Engineer: The target is an Actinomycetes DNA-binding protein of the methylated-DNA-[protein]-cysteine S-methyltransferase family, possibly a single domain: MREELVEAVLRVVESIPAGHAATYGMIARAVGTGPRVVGRIMHDWGGSVPWWRVVNVHGTFPTTVRGDGLSHWEQEGMRHDPVRGRLALSACLVDQDWLDTVAQTVLENLRNSAEMSDL

The starting antibody Fv, numbered sequentially along each chain, is: VH: QVQLVQSGAEVKKPGSSVKVSCKASGGDFDFSMISWVRQAPGQGLEYLGEVLVILEIANYNKKFKGRVTITADKSTSTAYMELSSLRSEDTAVYYCARTRYENGEIDGGLGYWGQGTMVTVSS VL: DVVMTQSPLSLPVTLGQPASISCRSSQSLLYSNGNSYLNWFQQRPGQSPRRLIYKASNRDSGVPDRFSGSGSGTDFTLKISRVEAEDVGVYYCMQSLQNPKTFGQGTKLEIK

Folding the sequences together gives this model.
Amino acid sequence: MREELVEAVLRVVESIPAGHAATYGMIARAVGTGPRVVGRIMHDWGGSVPWWRVVNVHGTFPTTVRGDGLSHWEQEGMRHDPVRGRLALSACLVDQDWLDTVAQTVLENLRNSAEMSDL
Amino acid sequence: QVQLVQSGAEVKKPGSSVKVSCKASGGDFDFSMISWVRQAPGQGLEYLGEVLVILEIANYNKKFKGRVTITADKSTSTAYMELSSLRSEDTAVYYCARTRYENGEIDGGLGYWGQGTMVTVSS
Amino acid sequence: DVVMTQSPLSLPVTLGQPASISCRSSQSLLYSNGNSYLNWFQQRPGQSPRRLIYKASNRDSGVPDRFSGSGSGTDFTLKISRVEAEDVGVYYCMQSLQNPKTFGQGTKLEIK
């Protein structure tokens, strides 16, 4: 569960298109876990994926990464309030159904790869 | 407007391989999932597999395990399906189909279809 | 594999009358997000398939409102409120929850 779920979350984040975002809750729903678990995974392993495309329900990051996140938002043309550090969610969020489809594909692929390894 | 244009018909001998291309235009190819479906003459539809373009990962129908390879080339907006060790039973029209992704909506896949590619396997 | 069973397999219909096609899956297509991953396709003679309905009841853009999908879980129905001549063809259901994605056998709709 740990490695499959971690990899699933990271691959789902990696598939979020430039200029778009998802919330921790949206990713959690798509992969079948809780938002706190997604948050822990992003904290522990999220450095190599486009982490600035993942925000809380208020459109914000942890304060420790805010400056870097704002820079990425500007580079990708993501609508936001730079003073408050809040992403405009209605303008940037991907469709939940799209995210669900991506997550299904990722999970299936990971399980198929695990079956090949068992051989 | 999203369009999928497939390569032309092929006649193949048993034991050989075929590679069908599917060129996408319109929409955003990187956000696509490209699926392959075949239809033998007078028969129904059969799913072969899919590729999630942005990650370049593929999932296959286990019925075709070891014989089918599905790939995508983002630089040319083209997906490919290769079927090896061809048999007469593989004679079919092969379709590519794409996830619909317009106006921020996404679906269960197969919203846009190519015109089909006839592959005939005969001695 | 998830088995998709359509009925009827042959559907002669009088022009202007309603038509109904049933699709049953061997496993629930209801996912934890509340969606049922059942799709309906139309294939007119000599053409590529065209999707009509996705996620059980959502009509694709450009599909006439005389087409409707219903059902959840394992039992689904495609209805055509008034059959027109252009509706002749084969109709397929497809589940998209489990790998491999699987189609029903098809229902051939013909005008009497």

Analyst: All structures and binding effects here are computed predictions, not measurements.

Engineer: On the light chain, L:Y31 grazes target A30, while L:N33 rests against target R29 and hydrogen-bonds to it and D100. How do L:Y31F and L:N33D alter recognition?

Analyst: Predicted recognition is about unchanged, so the start remains the running best. L:F31 brushes Q104, and L:D33 loses the asparagine's bonds and sits near the like-charged D97. A new backbone hydrogen bond between the heavy chain's H:F31 and target W98 may offset that.

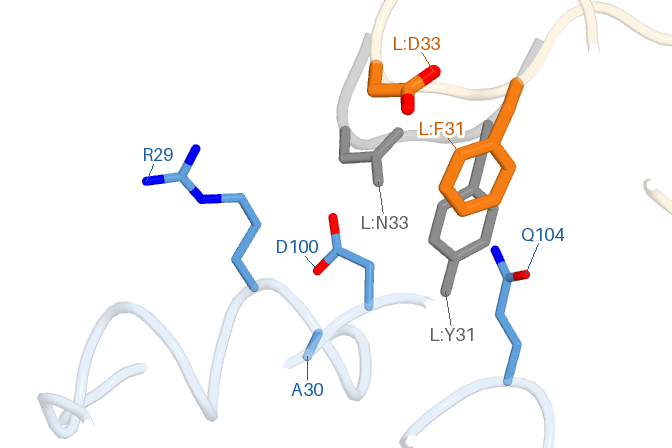
L:Y31F and L:N33D beside target R29, A30, D100 and Q104, with old side chains gray, new ones orange and target residues blue. Only one of the repeated predictions is pictured each time, with dashes for its possible hydrogen bonds; the discussion ignores those that don't recur across predictions.

Engineer: H:L52 lies against target T105. Does H:L52Y make the antibody bind better?

Analyst: No, predicted binding is far worse, and the antibody cannot be placed reliably. Tyrosine's rigid ring may not fit where the branched leucine does.

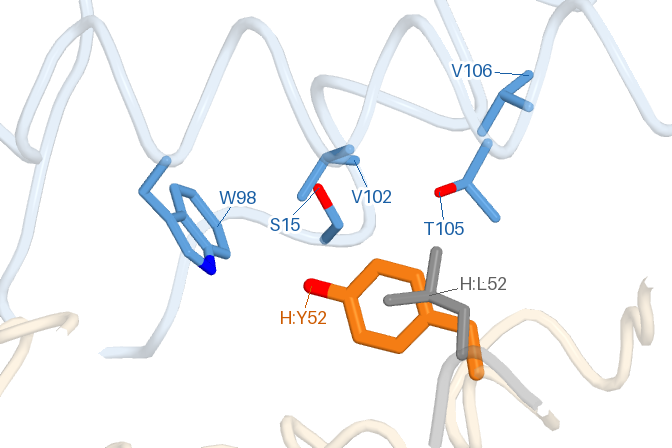
H:L52Y among target S15, W98, V102, T105 and V106.

Engineer: H:F31 contacts P17, and H:N59 touches E108 and N109 while hydrogen-bonding to the backbone of T105 and N109. I only have budget for better binders. Does H:F31L with H:N59F qualify?

Analyst: It doesn't; modelled binding goes down, with no dependable pose. Phenylalanine cannot make asparagine's side-chain hydrogen bonds, and leucine offers P17 no aromatic face, so either mutation could be responsible.

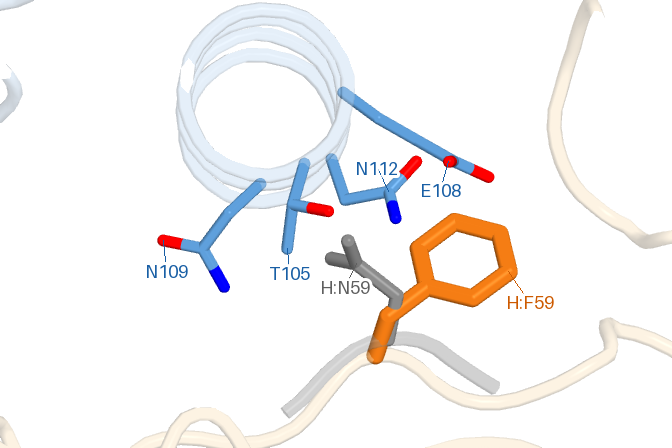
H:N59F overlaid on the earlier design's pose, near target T105, E108 and N109.

Engineer: H:E50 only skims T105. Is H:E50Y likely to harm binding?

Analyst: Yes, it is predicted to be harmful. The tyrosine contacts T101 and hydrogen-bonds to T105, but the pose shifts. H:F31 and H:M33 gain contacts, while H:N59 loses its T105 bond and E108 contact, and H:Y101 leaves W98. Accommodating the ring apparently costs more than it returns.

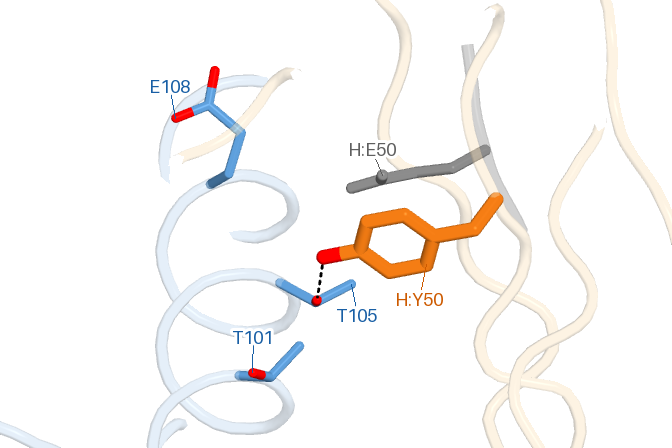
H:E50Y with target T101, T105 and E108.

Engineer: Take H:L52, against T105, and L:N33, bonded to R29 and D100. How do H:L52H and L:N33E change recognition?

Analyst: Predicted recognition worsens sharply, and the pose is uncertain. Histidine puts a polar ring in a leucine's place, and glutamate adds negative charge near D100. Both could hurt, but this design cannot separate them.

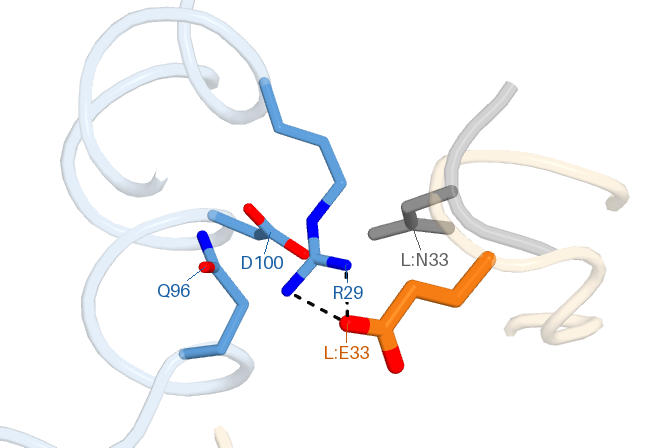
L:N33E near target R29, Q96 and D100.

Engineer: H:E50 has little contact with T105, whereas L:N99 touches and hydrogen-bonds to E108. Do H:E50Q and L:N99K improve binding?

Analyst: No, this design is expected to bind worse. H:Q50 stays marginal, and H:M33 gains contact with T101. L:K99 still touches E108, but loses the hydrogen bond and forms no salt bridge despite its opposite charge. That loss may matter, though H:E50Q could contribute too.

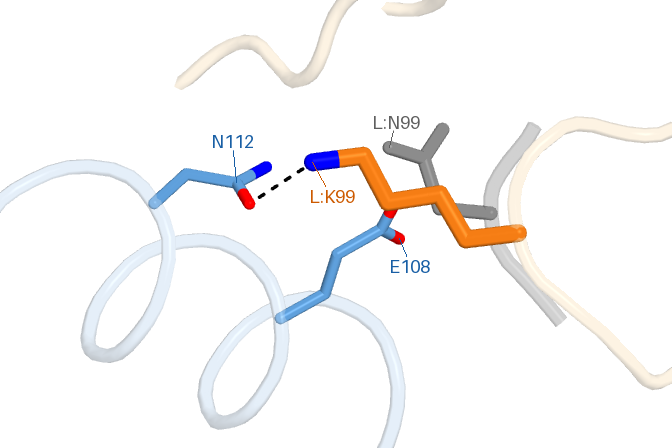
L:N99K beside target E108 and N112.

Engineer: H:G104 just reaches D95. Does H:G104I earn a place in my budget?

Analyst: It doesn't; computed binding is flat. The isoleucine meets target H20, but H:I106 loses contact with D97, perhaps an even trade. The start is still the running best.

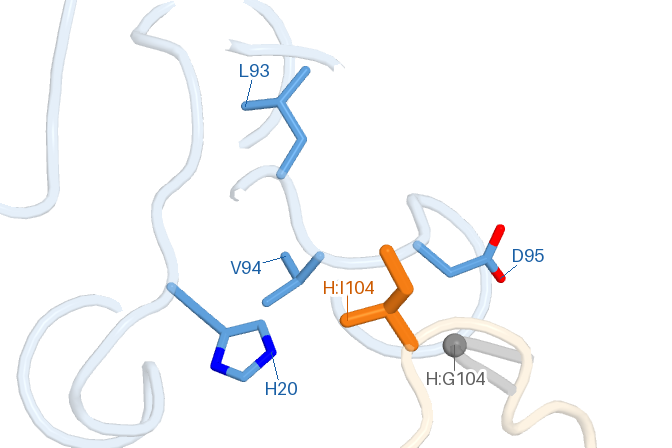
H:G104I with target H20, L93, V94 and D95.

Engineer: Is H:L52W, replacing the leucine against T105, likely to be harmful?

Analyst: Yes, the predicted harm is large, and no trustworthy pose emerges. As with tyrosine, a bulky ring probably mismatches this patch of target helix.

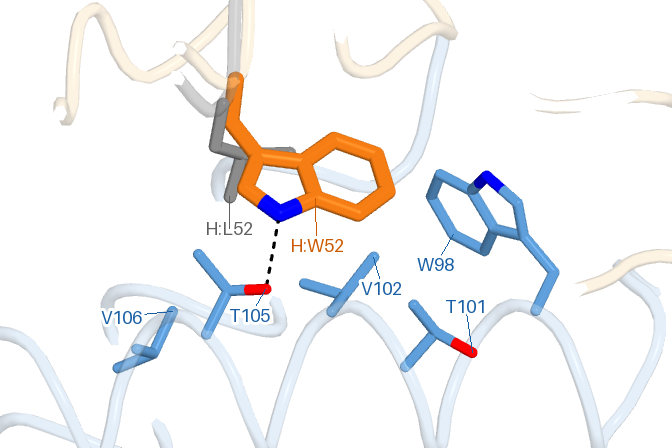
H:L52W among target W98, T101, V102, T105 and V106.

Engineer: H:N59 bonds to the backbone of T105 and N109, and H:I106 touches D97 and W98. What do H:N59S and H:I106F do to recognition?

Analyst: Predicted recognition improves, and both mutations carry forward in the new running best. H:S59 hydrogen-bonds to E108. H:F106 spreads across D95, D97, W98 and T101, with a backbone hydrogen bond to D95, and H:M33 gains T101. The ring's broader coverage and the small hydroxyl's pairing with a carboxylate could each help, so neither gets sole credit.

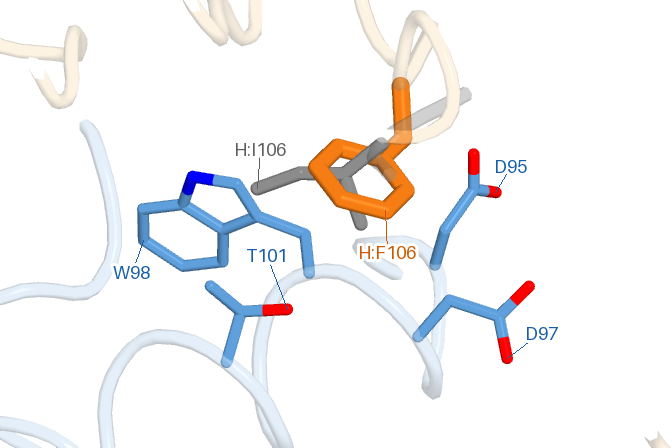
H:I106F beside target D95, D97, W98 and T101.

Engineer: H:L52 now touches V102 as well as T105. Does H:L52G give better binding?

Analyst: No, modelled binding is far worse, with no reliable placement. Glycine presumably leaves a gap where leucine covers nonpolar surface, so excess bulk is not the only way to upset this position.

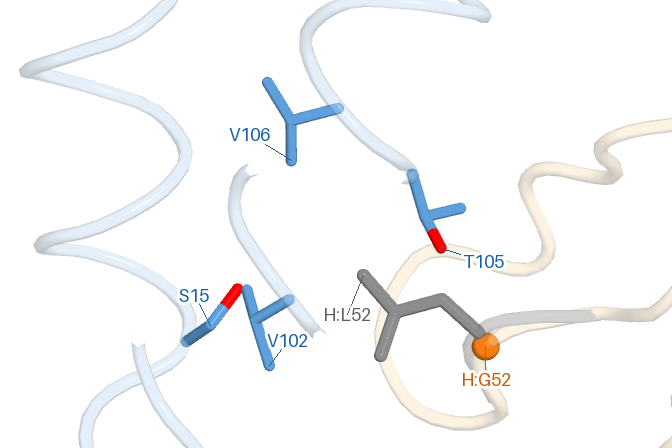
H:L52G overlaid on the earlier design's pose, near target V102, T105 and V106.

Engineer: H:I57 sits against T105, V106 and N109. Does H:I57L qualify as an improvement?

Analyst: It doesn't; predicted binding drops steeply, and the pose is too uncertain for contacts to explain why. Leucine matches isoleucine in size but branches farther from the backbone, so exact shape may matter here.

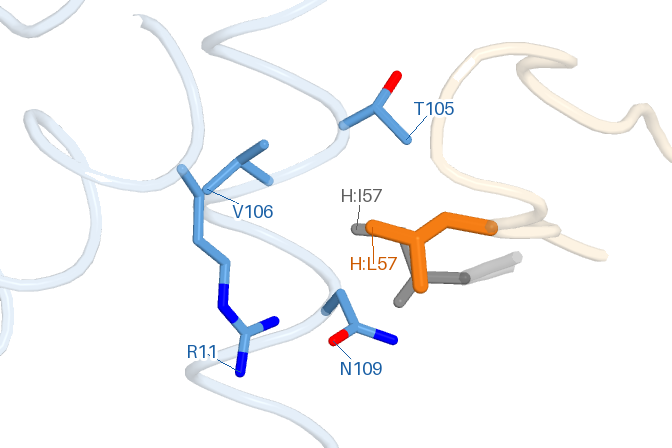
H:I57L with target R11, T105, V106 and N109.

Engineer: H:L55 leans on R11, and H:I57 on T105, V106 and N109. Are H:L55E and H:I57Y likely to hurt?

Analyst: Yes, they are predicted to hurt greatly, leaving the pose unresolved. Glutamate might pair with R11, but it also approaches acidic E14, and tyrosine may misfit a site where even leucine fares badly. Their shares of the loss are unknown.

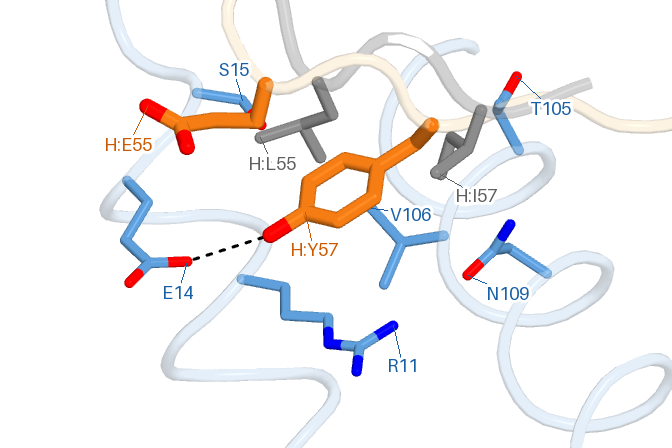
H:L55E and H:I57Y near target R11, E14, T105, V106 and N109.

Engineer: In the running best, H:L52 contacts V102 and T105, and L:N33 hydrogen-bonds to D97. How do H:L52Q and L:N33D affect recognition?

Analyst: Computed recognition is far worse, without a credible pose. L:N33D appeared earlier in a neutral pair, which casts suspicion on the polar glutamine replacing leucine, although the background differs.

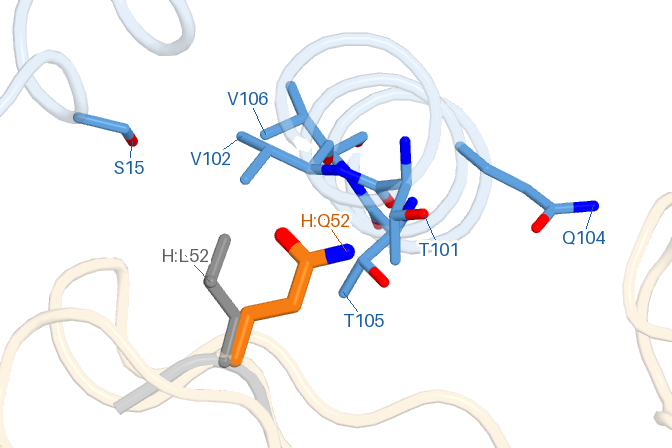
H:L52Q overlaid on the earlier design's pose, near target T101, V102, T105 and V106.

Engineer: H:G108 makes no consistent contact with the target. Does H:G108R strengthen binding?

Analyst: Yes, predicted binding rises greatly, making this the running best. The arginine forms a salt bridge with D97 and a hydrogen bond to T101, while H:F31 gains contacts with H20, V94 and W98. L:K55 loses its own salt bridge to D97, and L:N99 lets go of E108. A long, positive side chain reaching this acidic patch, together with the closer seating of H:F31, seems to outweigh those losses.

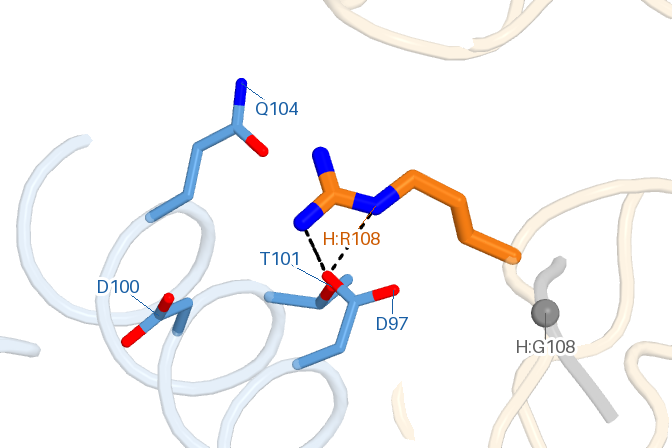
H:G108R beside target D97, D100, T101 and Q104.

Engineer: H:Y101 contacts D95 and W98 and hydrogen-bonds to the D95 backbone. Is H:Y101I worth my budget?

Analyst: It isn't; expected binding goes down. Isoleucine keeps W98 but loses both interactions with D95, probably because it lacks tyrosine's reach and hydroxyl.

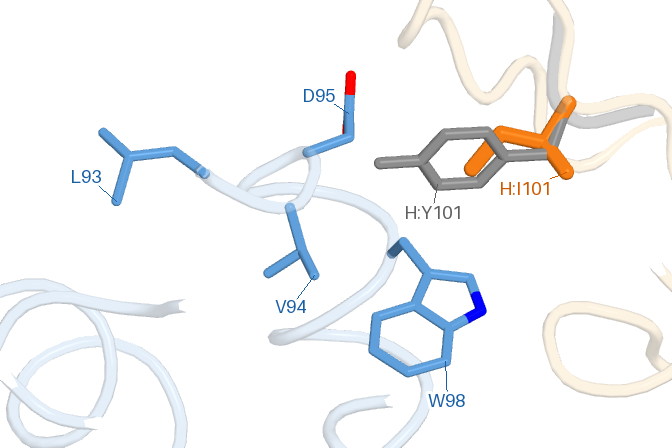
H:Y101I with target L93, V94, D95 and W98.

Engineer: H:F106 covers D95, D97, W98 and T101. Is H:F106N likely to be harmful?

Analyst: No, it is predicted to be about neutral, and the running best keeps phenylalanine. Asparagine still touches W98 and makes a hydrogen bond to D97 and a backbone one to D95. H:I54 gains P17, and H:R108 settles against T101. These interactions may compensate for the missing ring.

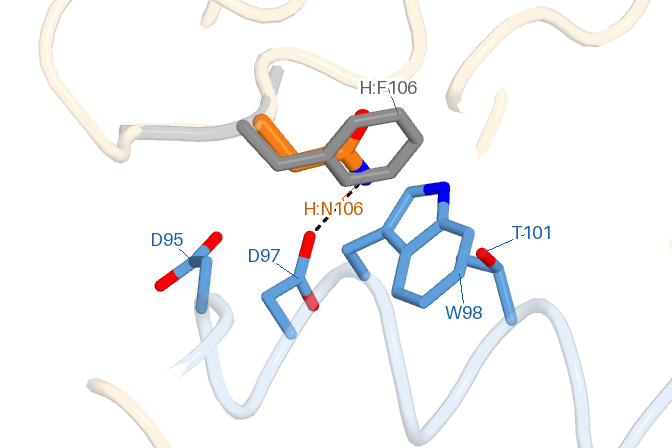
H:F106N beside target D95, D97, W98 and T101.

Engineer: H:F31 nestles among P17, H20, V94 and W98, and H:L52 meets V102 and T105. How do H:F31Y and H:L52W alter recognition?

Analyst: Predicted recognition worsens severely, with no settled pose. H:L52W alone did similar damage earlier and could account for this, so the effect of H:F31Y remains unknown.

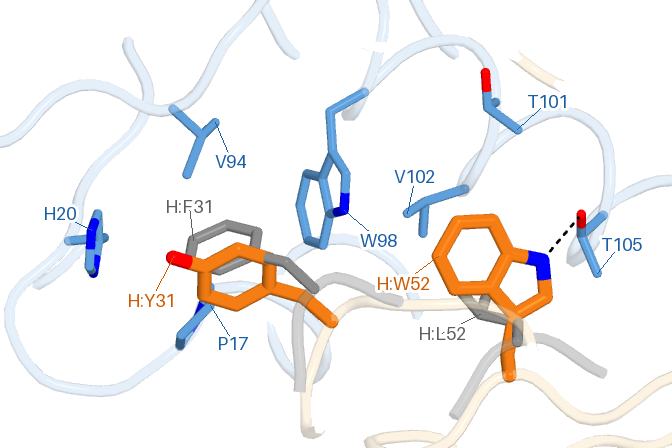
H:F31Y and H:L52W among target P17, H20, V94, W98, V102 and T105.

Engineer: Which design is best overall?

Analyst: The one carrying H:N59S, H:I106F and H:G108R, predicted to bind far better than the start through a confidently modelled interface: VH: QVQLVQSGAEVKKPGSSVKVSCKASGGDFDFSMISWVRQAPGQGLEYLGEVLVILEIASYNKKFKGRVTITADKSTSTAYMELSSLRSEDTAVYYCARTRYENGEFDRGLGYWGQGTMVTVSS VL: DVVMTQSPLSLPVTLGQPASISCRSSQSLLYSNGNSYLNWFQQRPGQSPRRLIYKASNRDSGVPDRFSGSGSGTDFTLKISRVEAEDVGVYYCMQSLQNPKTFGQGTKLEIK

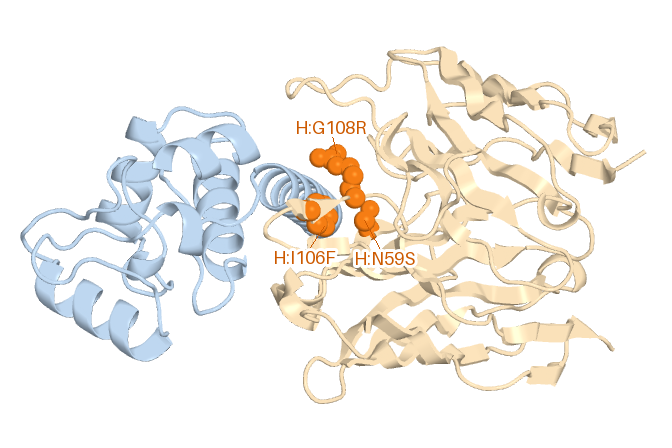
The whole final complex, with the target pale blue, the antibody pale orange and the side chains of H:N59S, H:I106F and H:G108R as orange spheres.

Engineer: What does this target want from a binder?

Analyst: The predictions favor aliphatic side chains of particular shapes along the target helix: H:L52 against V102 and T105, and H:I57 against T105, V106 and N109. Around W98 they favor the aromatic H:F31 and H:Y101, with the tyrosine also bonding to the D95 backbone. The clearest single gain is H:R108, which supplies positive charge to D97 and a hydrogen bond to T101. H:F106 can give way to a hydrogen-bonding asparagine, and H:S59 suits E108, though its benefit is seen only alongside H:I106F.

They disfavor rings or glycine in place of H:L52, and probably polar residues there too. Even leucine in place of H:I57 fares badly, and tyrosine for H:E50 or isoleucine for H:Y101 also lowers predicted binding.